The binder covers a helical face of the B12-binding N-terminal domain of Escherichia coli methionine synthase. Methionines, valines and other nonpolar residues make up much of this surface, with a few charged side chains among them.

The target sequence is: QQAEWRSWEVNKRLEYSLVKGITEFIEQDTEEARQQATRPIEVIEGPLMDGMNVVGDLFGEGKMFLPQVVKSARVMKQAVAYLEPFIEASKEQGK

The starting binder is an antibody Fv: VH: QVQLVQSGAEVKKPGASVKVSCKAFGYSFITGIIHWVRQAPGQGLEWVGWIFIALGITNYAQKFQGRVTMTRDTSISTAYMELSRLRSDDTAVYYCAREKNRHSALDIWGQGTMVTVSS VL: DIQMTQSPSSVSASVGDRVTIACRASESIGTDLNWYQQRPGKAPQLLIYAASNLHSGVPSRFSGSGSGTDFTLTINSLQPEDFATYYCQQNYSFRSTFGGGTKLEIK

Predicted structure:
């Protein structure tokens, strides 16, 4: 039985993974978001940054602490690493 | 072509502050984590802290709490470390290093900045 | 904070020897243990990440093993360029720590 959040829209799943520091699905969900985007960089500028802004808000409000924040940061790094080959390929083909 | 380039050597008197810069090239700076690590002459590596660039959130080793400030300017892909109330035992080479994309290991290091504190 | 203890603090060996360096964590860090090489006058360089993965460009004579608290770096068939100081590092915790270093001197 999958957790309920796995049935949410991809941008919400990305946000949840970033906030909760979950790496298990981040590349899968990033690929789904990339397929919906015009350019791979838009996944970073859009839903990934939106999720990190939620992390930032929670940290600033005292609702997240540094051990959790570093996990969130590493989830973000993994998503961006997944996208890097697609970003490079996009530059080579059409800039 | 990924690299980190640091500012030049500094000579300071006790009680002063120093601000070292670390400019990033060739990768997505905004989504990275930059660590600062120092090495006193003839000594081992000592972790100072990290900064998560996207949010500017920092974490410092306990011995540096209250004396170190790490910042960044994303418009010029540059991280900074400022150490205040310097004393002679702060004399060290200060390195910046980035985390690997898919791991916490430090895969790219700056060349180091020598900071000398002497009266 | 998690303390990292390296042993030995120094070792002398000949070209062609096999050298083993140990690193012990004060509490379990899973496999989140990294090894760095620092040649005299140079910045450290990543050798091994996640206990056993060779970083890009690192010669296969380097290997790492271990999990939990006990970790080992092995250099098979020591070469003159391996003369350096080696550091372990945990980045499992939100606050990182390094071992004290092992200086490898070639006889």

Every structure and binding effect described here comes from computation, with nothing measured. Numbering is sequential along each chain rather than by an antibody scheme. Binder residues carry the label VH or VL, and unlabelled residues belong to the target.

At the start, CDR-H2 lies over M52, V55, F59, V69 and V70, while CDR-L3 covers L66 and P67. CDR-H1 meets the helix running from A73 to V80, and CDR-H3 makes polar contacts with E27, R74, K77 and E84. Each variant is built on, and compared with, the best design so far, called the parent sequence.

VH T58V with VH S104Q leaves the modelled likelihood of binding about the same. VH position 58 only grazes L66 with either side chain. The longer glutamine reaches R74 and packs against it, while VH L55 loses M52. The parent sequence stays.

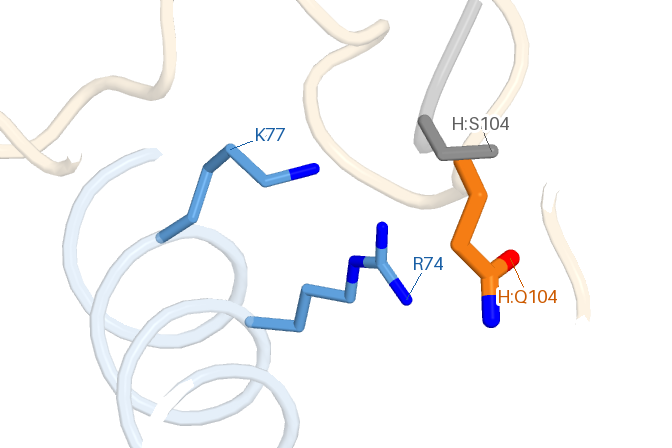
VH S104Q beside R74 and K77, with the old side chain gray, the new one orange and target residues blue. The close-ups each come from a single predicted structure, whose polar contacts are dashed; the text counts only contacts that most of the models share.

Pairing VH I57V with VH T58F makes the antibody less likely to bind, by the model. The valine still covers F59 and V69, and the phenylalanine hardly reaches L66, so its large ring adds little to the interface. Farther away, the salt bridges to R74 and E27 disappear. The local contacts do not explain the decline, and neither replacement is kept.

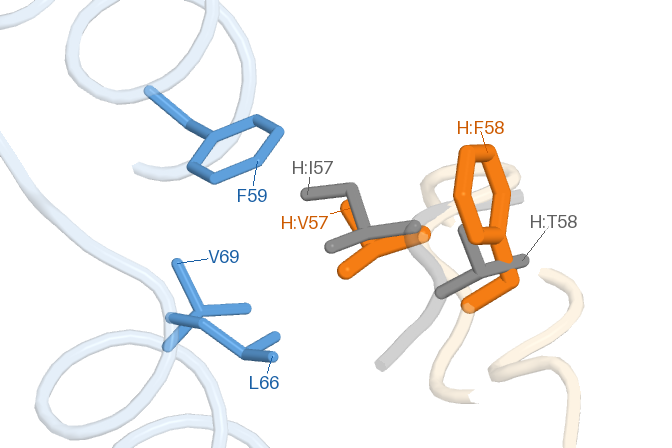
VH I57V and VH T58F with F59, L66 and V69.

With VH N59W, VH K100E and VH N101Y together, the model finds binding far less likely. In the parent sequence these positions touch L66, hydrogen-bond through the backbone to K77, and hydrogen-bond to E84, respectively. The variant cannot be placed reliably and is dropped. Two bulky rings and a charge reversal offer several possible causes.

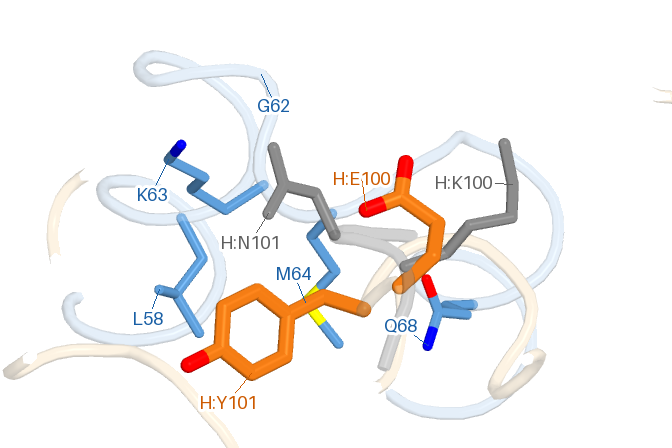
VH N101Y and VH K100E near L58, K63, M64 and Q68, with the old binder laid onto the new pose.

A variant carrying VH I57V, VH N101L and VL F94L is about as likely to bind as the parent sequence, by the model. VH L101 trades the hydrogen bond to E84 for nonpolar contact with V80, VL L94 adds V70, and VH V57 keeps its partners. VH I33 loses A73 and VH E99 loses R74, so gains and losses may cancel. Nothing is carried forward.

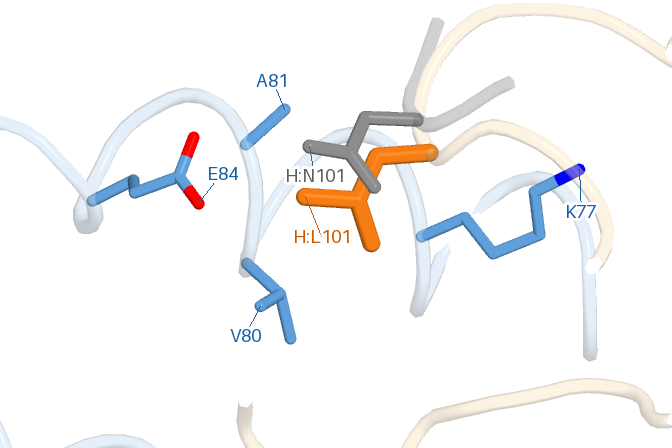
VH N101L among K77, V80, A81 and E84.

VH S28I alone makes binding slightly more likely in the model. The small serine in CDR-H1 scarcely reaches V80, whereas isoleucine rests against both V80 and E84. A larger nonpolar side chain probably buries a little more of this edge of the site. The variant becomes the parent sequence.

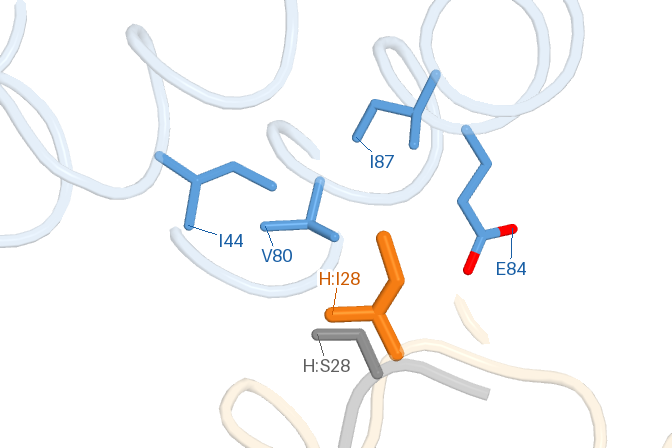
VH S28I with I44, V80, E84 and I87.

Combining VH F52I and VL F94L gives a design that is more likely to bind, by the model. In CDR-H2, the phenylalanine touches M52 and A73, while the isoleucine settles against V69, V70 and A73. VL L94 retains L66 and P67, and VH I30 gains M49. Compact aliphatic side chains may fit this helix surface better than rings, though the credit cannot be divided. Both replacements enter the parent sequence.

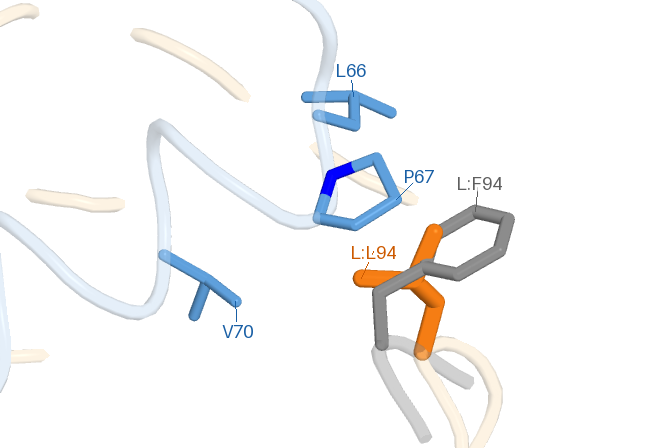
VL F94L against L66, P67 and V70.

After VH E99Y, predicted binding is far less likely. The glutamate in CDR-H3 forms salt bridges with R74 and K77, and with tyrosine there the model finds no dependable arrangement of the complex. The likely cause is the loss of a negative charge facing this basic patch, perhaps compounded by the ring's bulk. The glutamate stays.

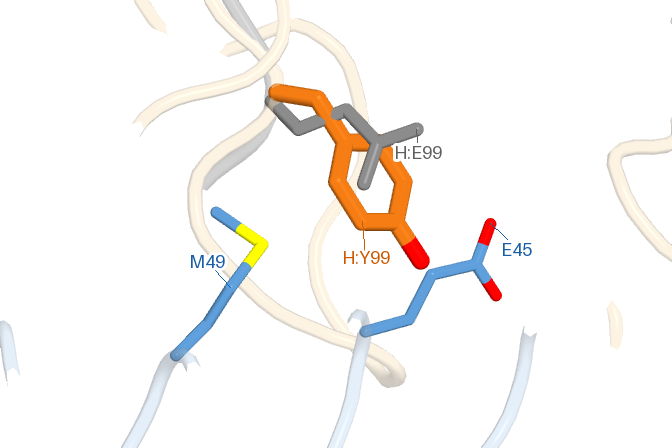
VH E99Y near E45 and M49, with the old binder superimposed on the new pose.

VH N101L plus VH S104Q lowers the modelled likelihood of binding. The leucine gives up the hydrogen bond to E84 and only skims the helix, so a polar contact seems to be lost without good packing in return. Although the glutamine lies against R74, VH I33 loses A73 and K77. The pair is set aside.

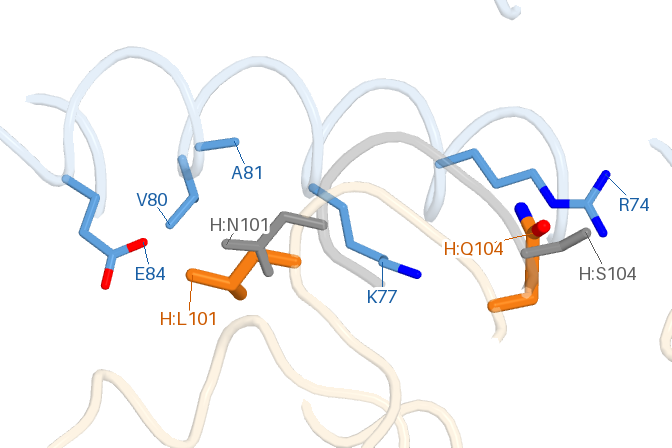
VH N101L and VH S104Q along R74, K77, V80, A81 and E84.

The VH H103W variant is less likely to bind, by the model. Either residue hydrogen-bonds to K77 through its backbone, so the larger ring adds no contact of its own. Nearby, VH N101 loses its bond to E84 and gains a backbone bond to K77, which suggests an unhelpful adjustment of the loop. Histidine is retained.

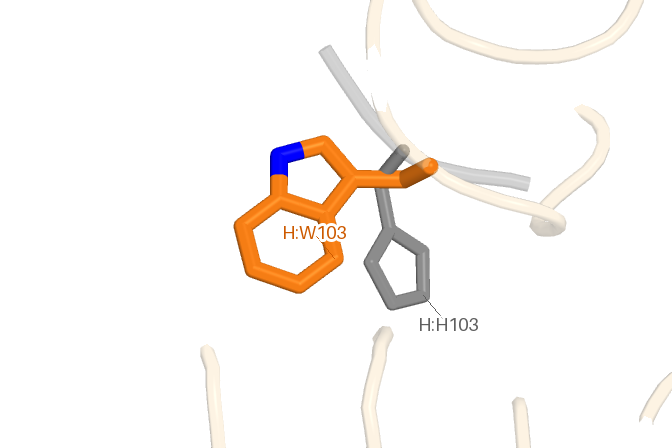
VH H103W, with no target residue close enough to be drawn.

Together, VH A54V, VH I57V and VL N91D make no clear difference to the predicted chance of binding. VH V54 extends from M49 to M52, VH V57 holds F59, and VL D91 forms no lasting contact despite the nearby positive charge of R74. VH I30 and VH I33 lose packing, possibly offsetting the gain. The parent sequence is unchanged.

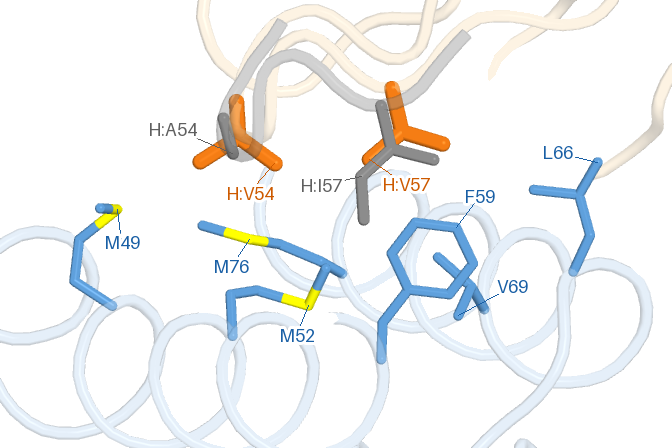
VH A54V and VH I57V with M49, M52, F59 and V69.

When VH I33D accompanies VH A54V and VL N91D, the model rates binding far less likely. The aspartate forms a salt bridge with K77 but gives up the isoleucine's packing on A73 and K77. Since the other two replacements are tolerated in the previous variant, suspicion falls on VH D33. Burying a charge strips away its water, a cost that a salt bridge may not repay. The variant is discarded.

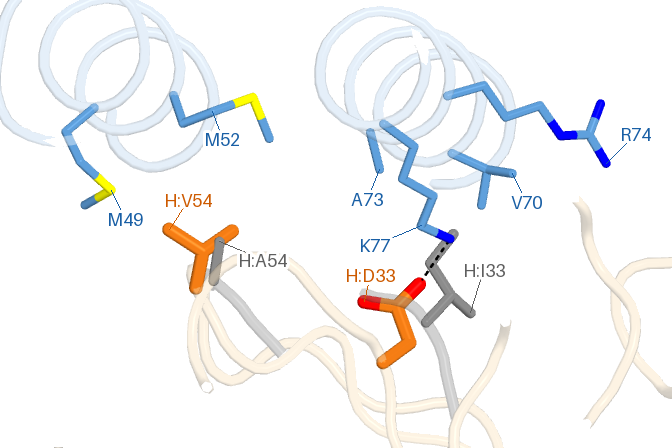
VH I33D and VH A54V with M49, M52, A73 and K77.

VH T31F leaves the antibody less likely to bind, according to the model. The ring keeps the threonine's partners, M76 and V80, and adds I44 and M49. However, VH I30 loses M49 and VH I33 loses A73 and K77. The rigid ring may win its contacts by displacing the rest of CDR-H1, and it is not kept.

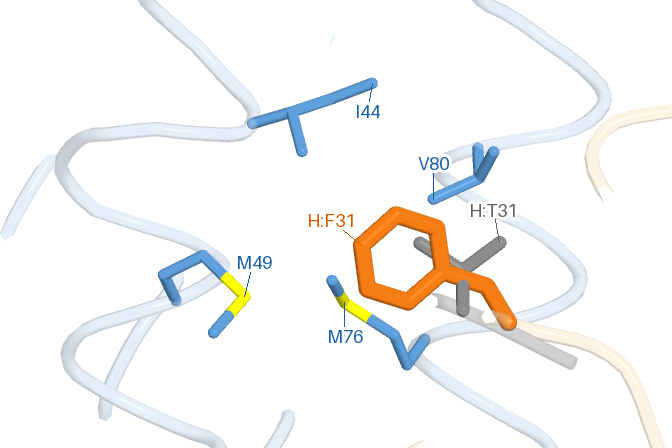
VH T31F against I44, M49, M76 and V80.

The combination of VH I30R, VH T31M and VH R102K is about level with the parent sequence in the model. VH R30 still lies on M49, VH M31 adds M49 to M76 and V80, and VH K102 preserves the salt bridge to E27 while losing A81. Flexible methionine may be easier to accommodate at VH position 31 than a ring. None of the three is adopted.

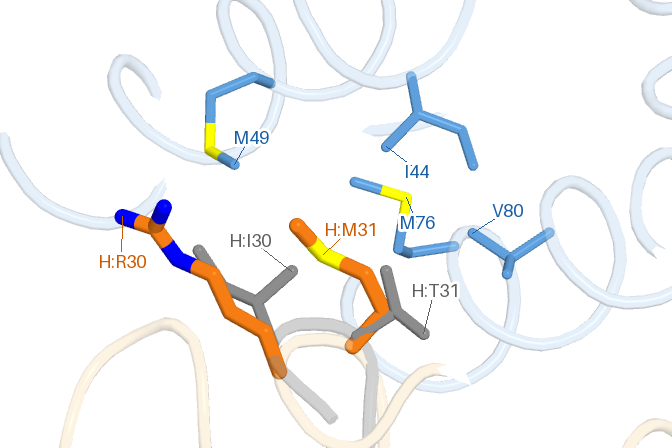
VH T31M and VH I30R with I44, M49, M76 and V80.

VH N101L and VH S104Q, now joined by VL N53R, leave the computed likelihood of binding essentially unchanged. The leucine packs against A81, and the glutamine hydrogen-bonds to R74, perhaps compensating for the lost bond to E84. VL R53 has no stable contact with the target, so it is unclear why this variant fares better than the pair alone. The parent sequence stands.

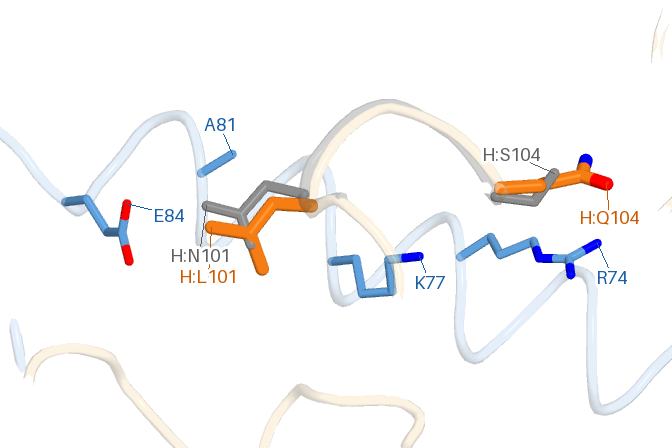
VH N101L and VH S104Q beside R74, K77, A81 and E84.

With VH G32R, VH K100A and VH N101L, the design is more likely to bind, by the model. Here the leucine lies along K77, V80, A81 and E84. VH A100 keeps the backbone hydrogen bond to K77, which needs no lysine side chain, and VH R32 just brushes E84. Since the leucine brings no improvement in earlier combinations, its neighbours may help it settle, or moving a positive charge away from K77 and toward E84 may itself help. All three join the parent sequence.

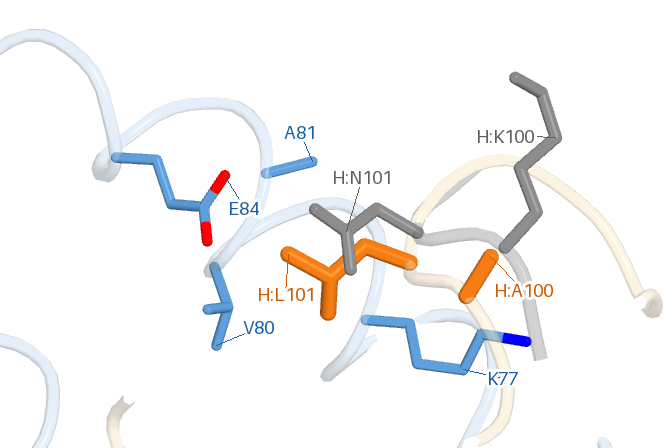
VH N101L and VH K100A along K77, V80, A81 and E84.

Shortening two side chains through VH I28V and VL L94V makes binding neither more nor less likely in the model. VH V28 still touches I41, and VL V94 keeps L66 and P67 but no longer reaches V70. VH R32 gains a salt bridge to E84. Both sites appear to accept a smaller aliphatic residue, but the parent sequence is kept.

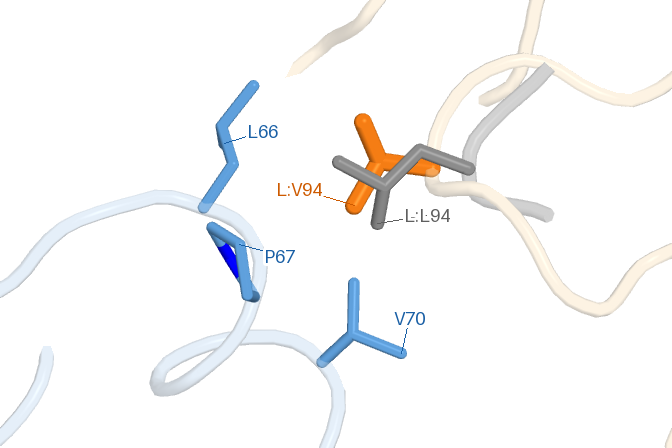
VL L94V with L66, P67 and V70.

Introducing VH T31W, VH L55Y and VH N59F makes the antibody far less likely to bind, by the model. The tryptophan spreads over M49, M52, M76 and V80, the tyrosine hydrogen-bonds to the backbone of M52, and the phenylalanine stays on L66. Meanwhile VH I28 loses I41, and VH I30 and VH A54 lose M49. Crowding is plausible, as with VH T31F, although no single ring can be blamed. All three are rejected.

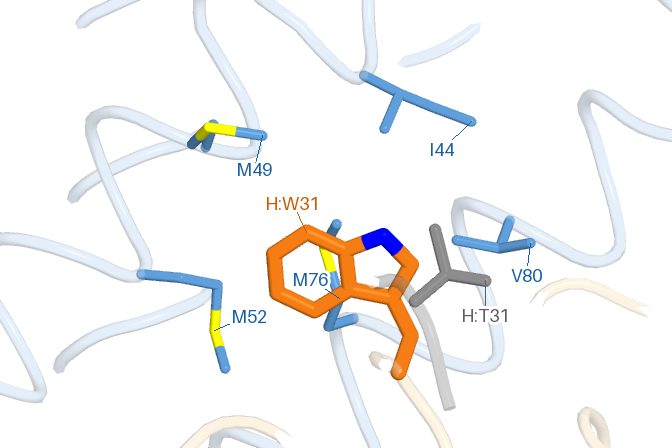
VH T31W among I44, M49, M52, M76 and V80.

VH N59I has little effect on how likely the model considers binding. Isoleucine touches L66 just as asparagine does, while VL L94 loses L66 and P67. The two nonpolar side chains may compete for the same small patch, and the replacement is not carried forward.

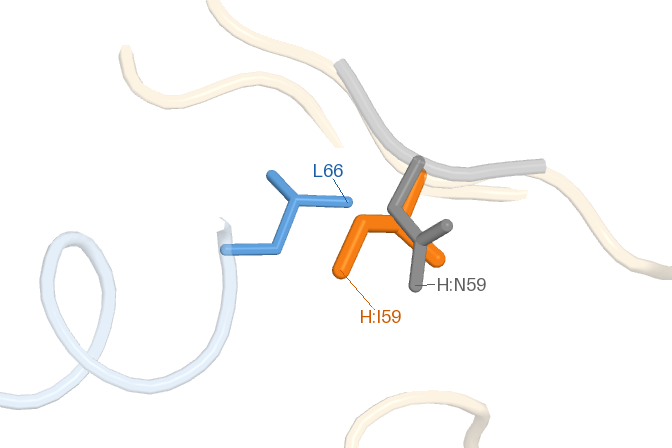
VH N59I beside L66.

The best design overall carries VH S28I, VH G32R, VH F52I, VH K100A, VH N101L and VL F94L. By the model it is far more likely to bind than the starting antibody, and its interface is predicted with confidence.

Its sequence is: VH: QVQLVQSGAEVKKPGASVKVSCKAFGYIFITRIIHWVRQAPGQGLEWVGWIIIALGITNYAQKFQGRVTMTRDTSISTAYMELSRLRSDDTAVYYCAREALRHSALDIWGQGTMVTVSS VL: DIQMTQSPSSVSASVGDRVTIACRASESIGTDLNWYQQRPGKAPQLLIYAASNLHSGVPSRFSGSGSGTDFTLTINSLQPEDFATYYCQQNYSLRSTFGGGTKLEIK

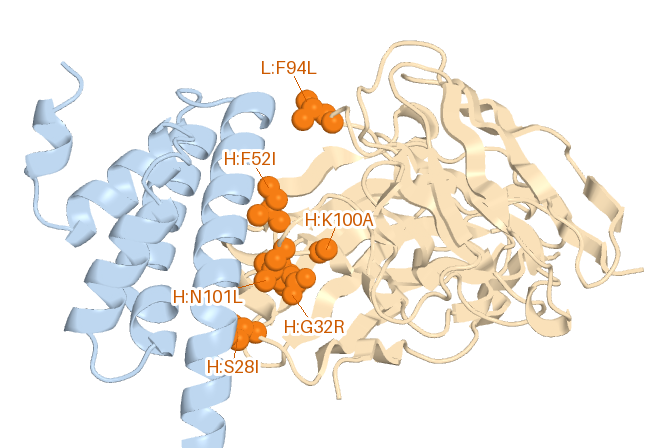
The whole final complex, with the target pale blue, the binder pale orange and side chains that differ from the start as orange spheres.

The predictions favor a binder that combines a polar anchor at K77 with broad nonpolar coverage. The anchor is the acidic VH E99, supported by backbone hydrogen bonds from VH A100 and VH H103. Around it, VH W50, VH L55 and VH I57 cover V70, M52, F59 and V69. Medium-sized aliphatic side chains are favored at VH position 28 and, as a pair, at VH position 52 and VL position 94. Leucine at VH position 101 suits the helix from K77 to E84 when accompanied by VH R32 and VH A100.

The predictions argue against trading the acid at VH position 99 for a ring, against aromatic bulk at VH position 31 and against tryptophan at VH position 103. They probably also disfavor a charge in place of VH I33. On this surface, a larger side chain that gains contacts while its neighbours lose theirs is not expected to help.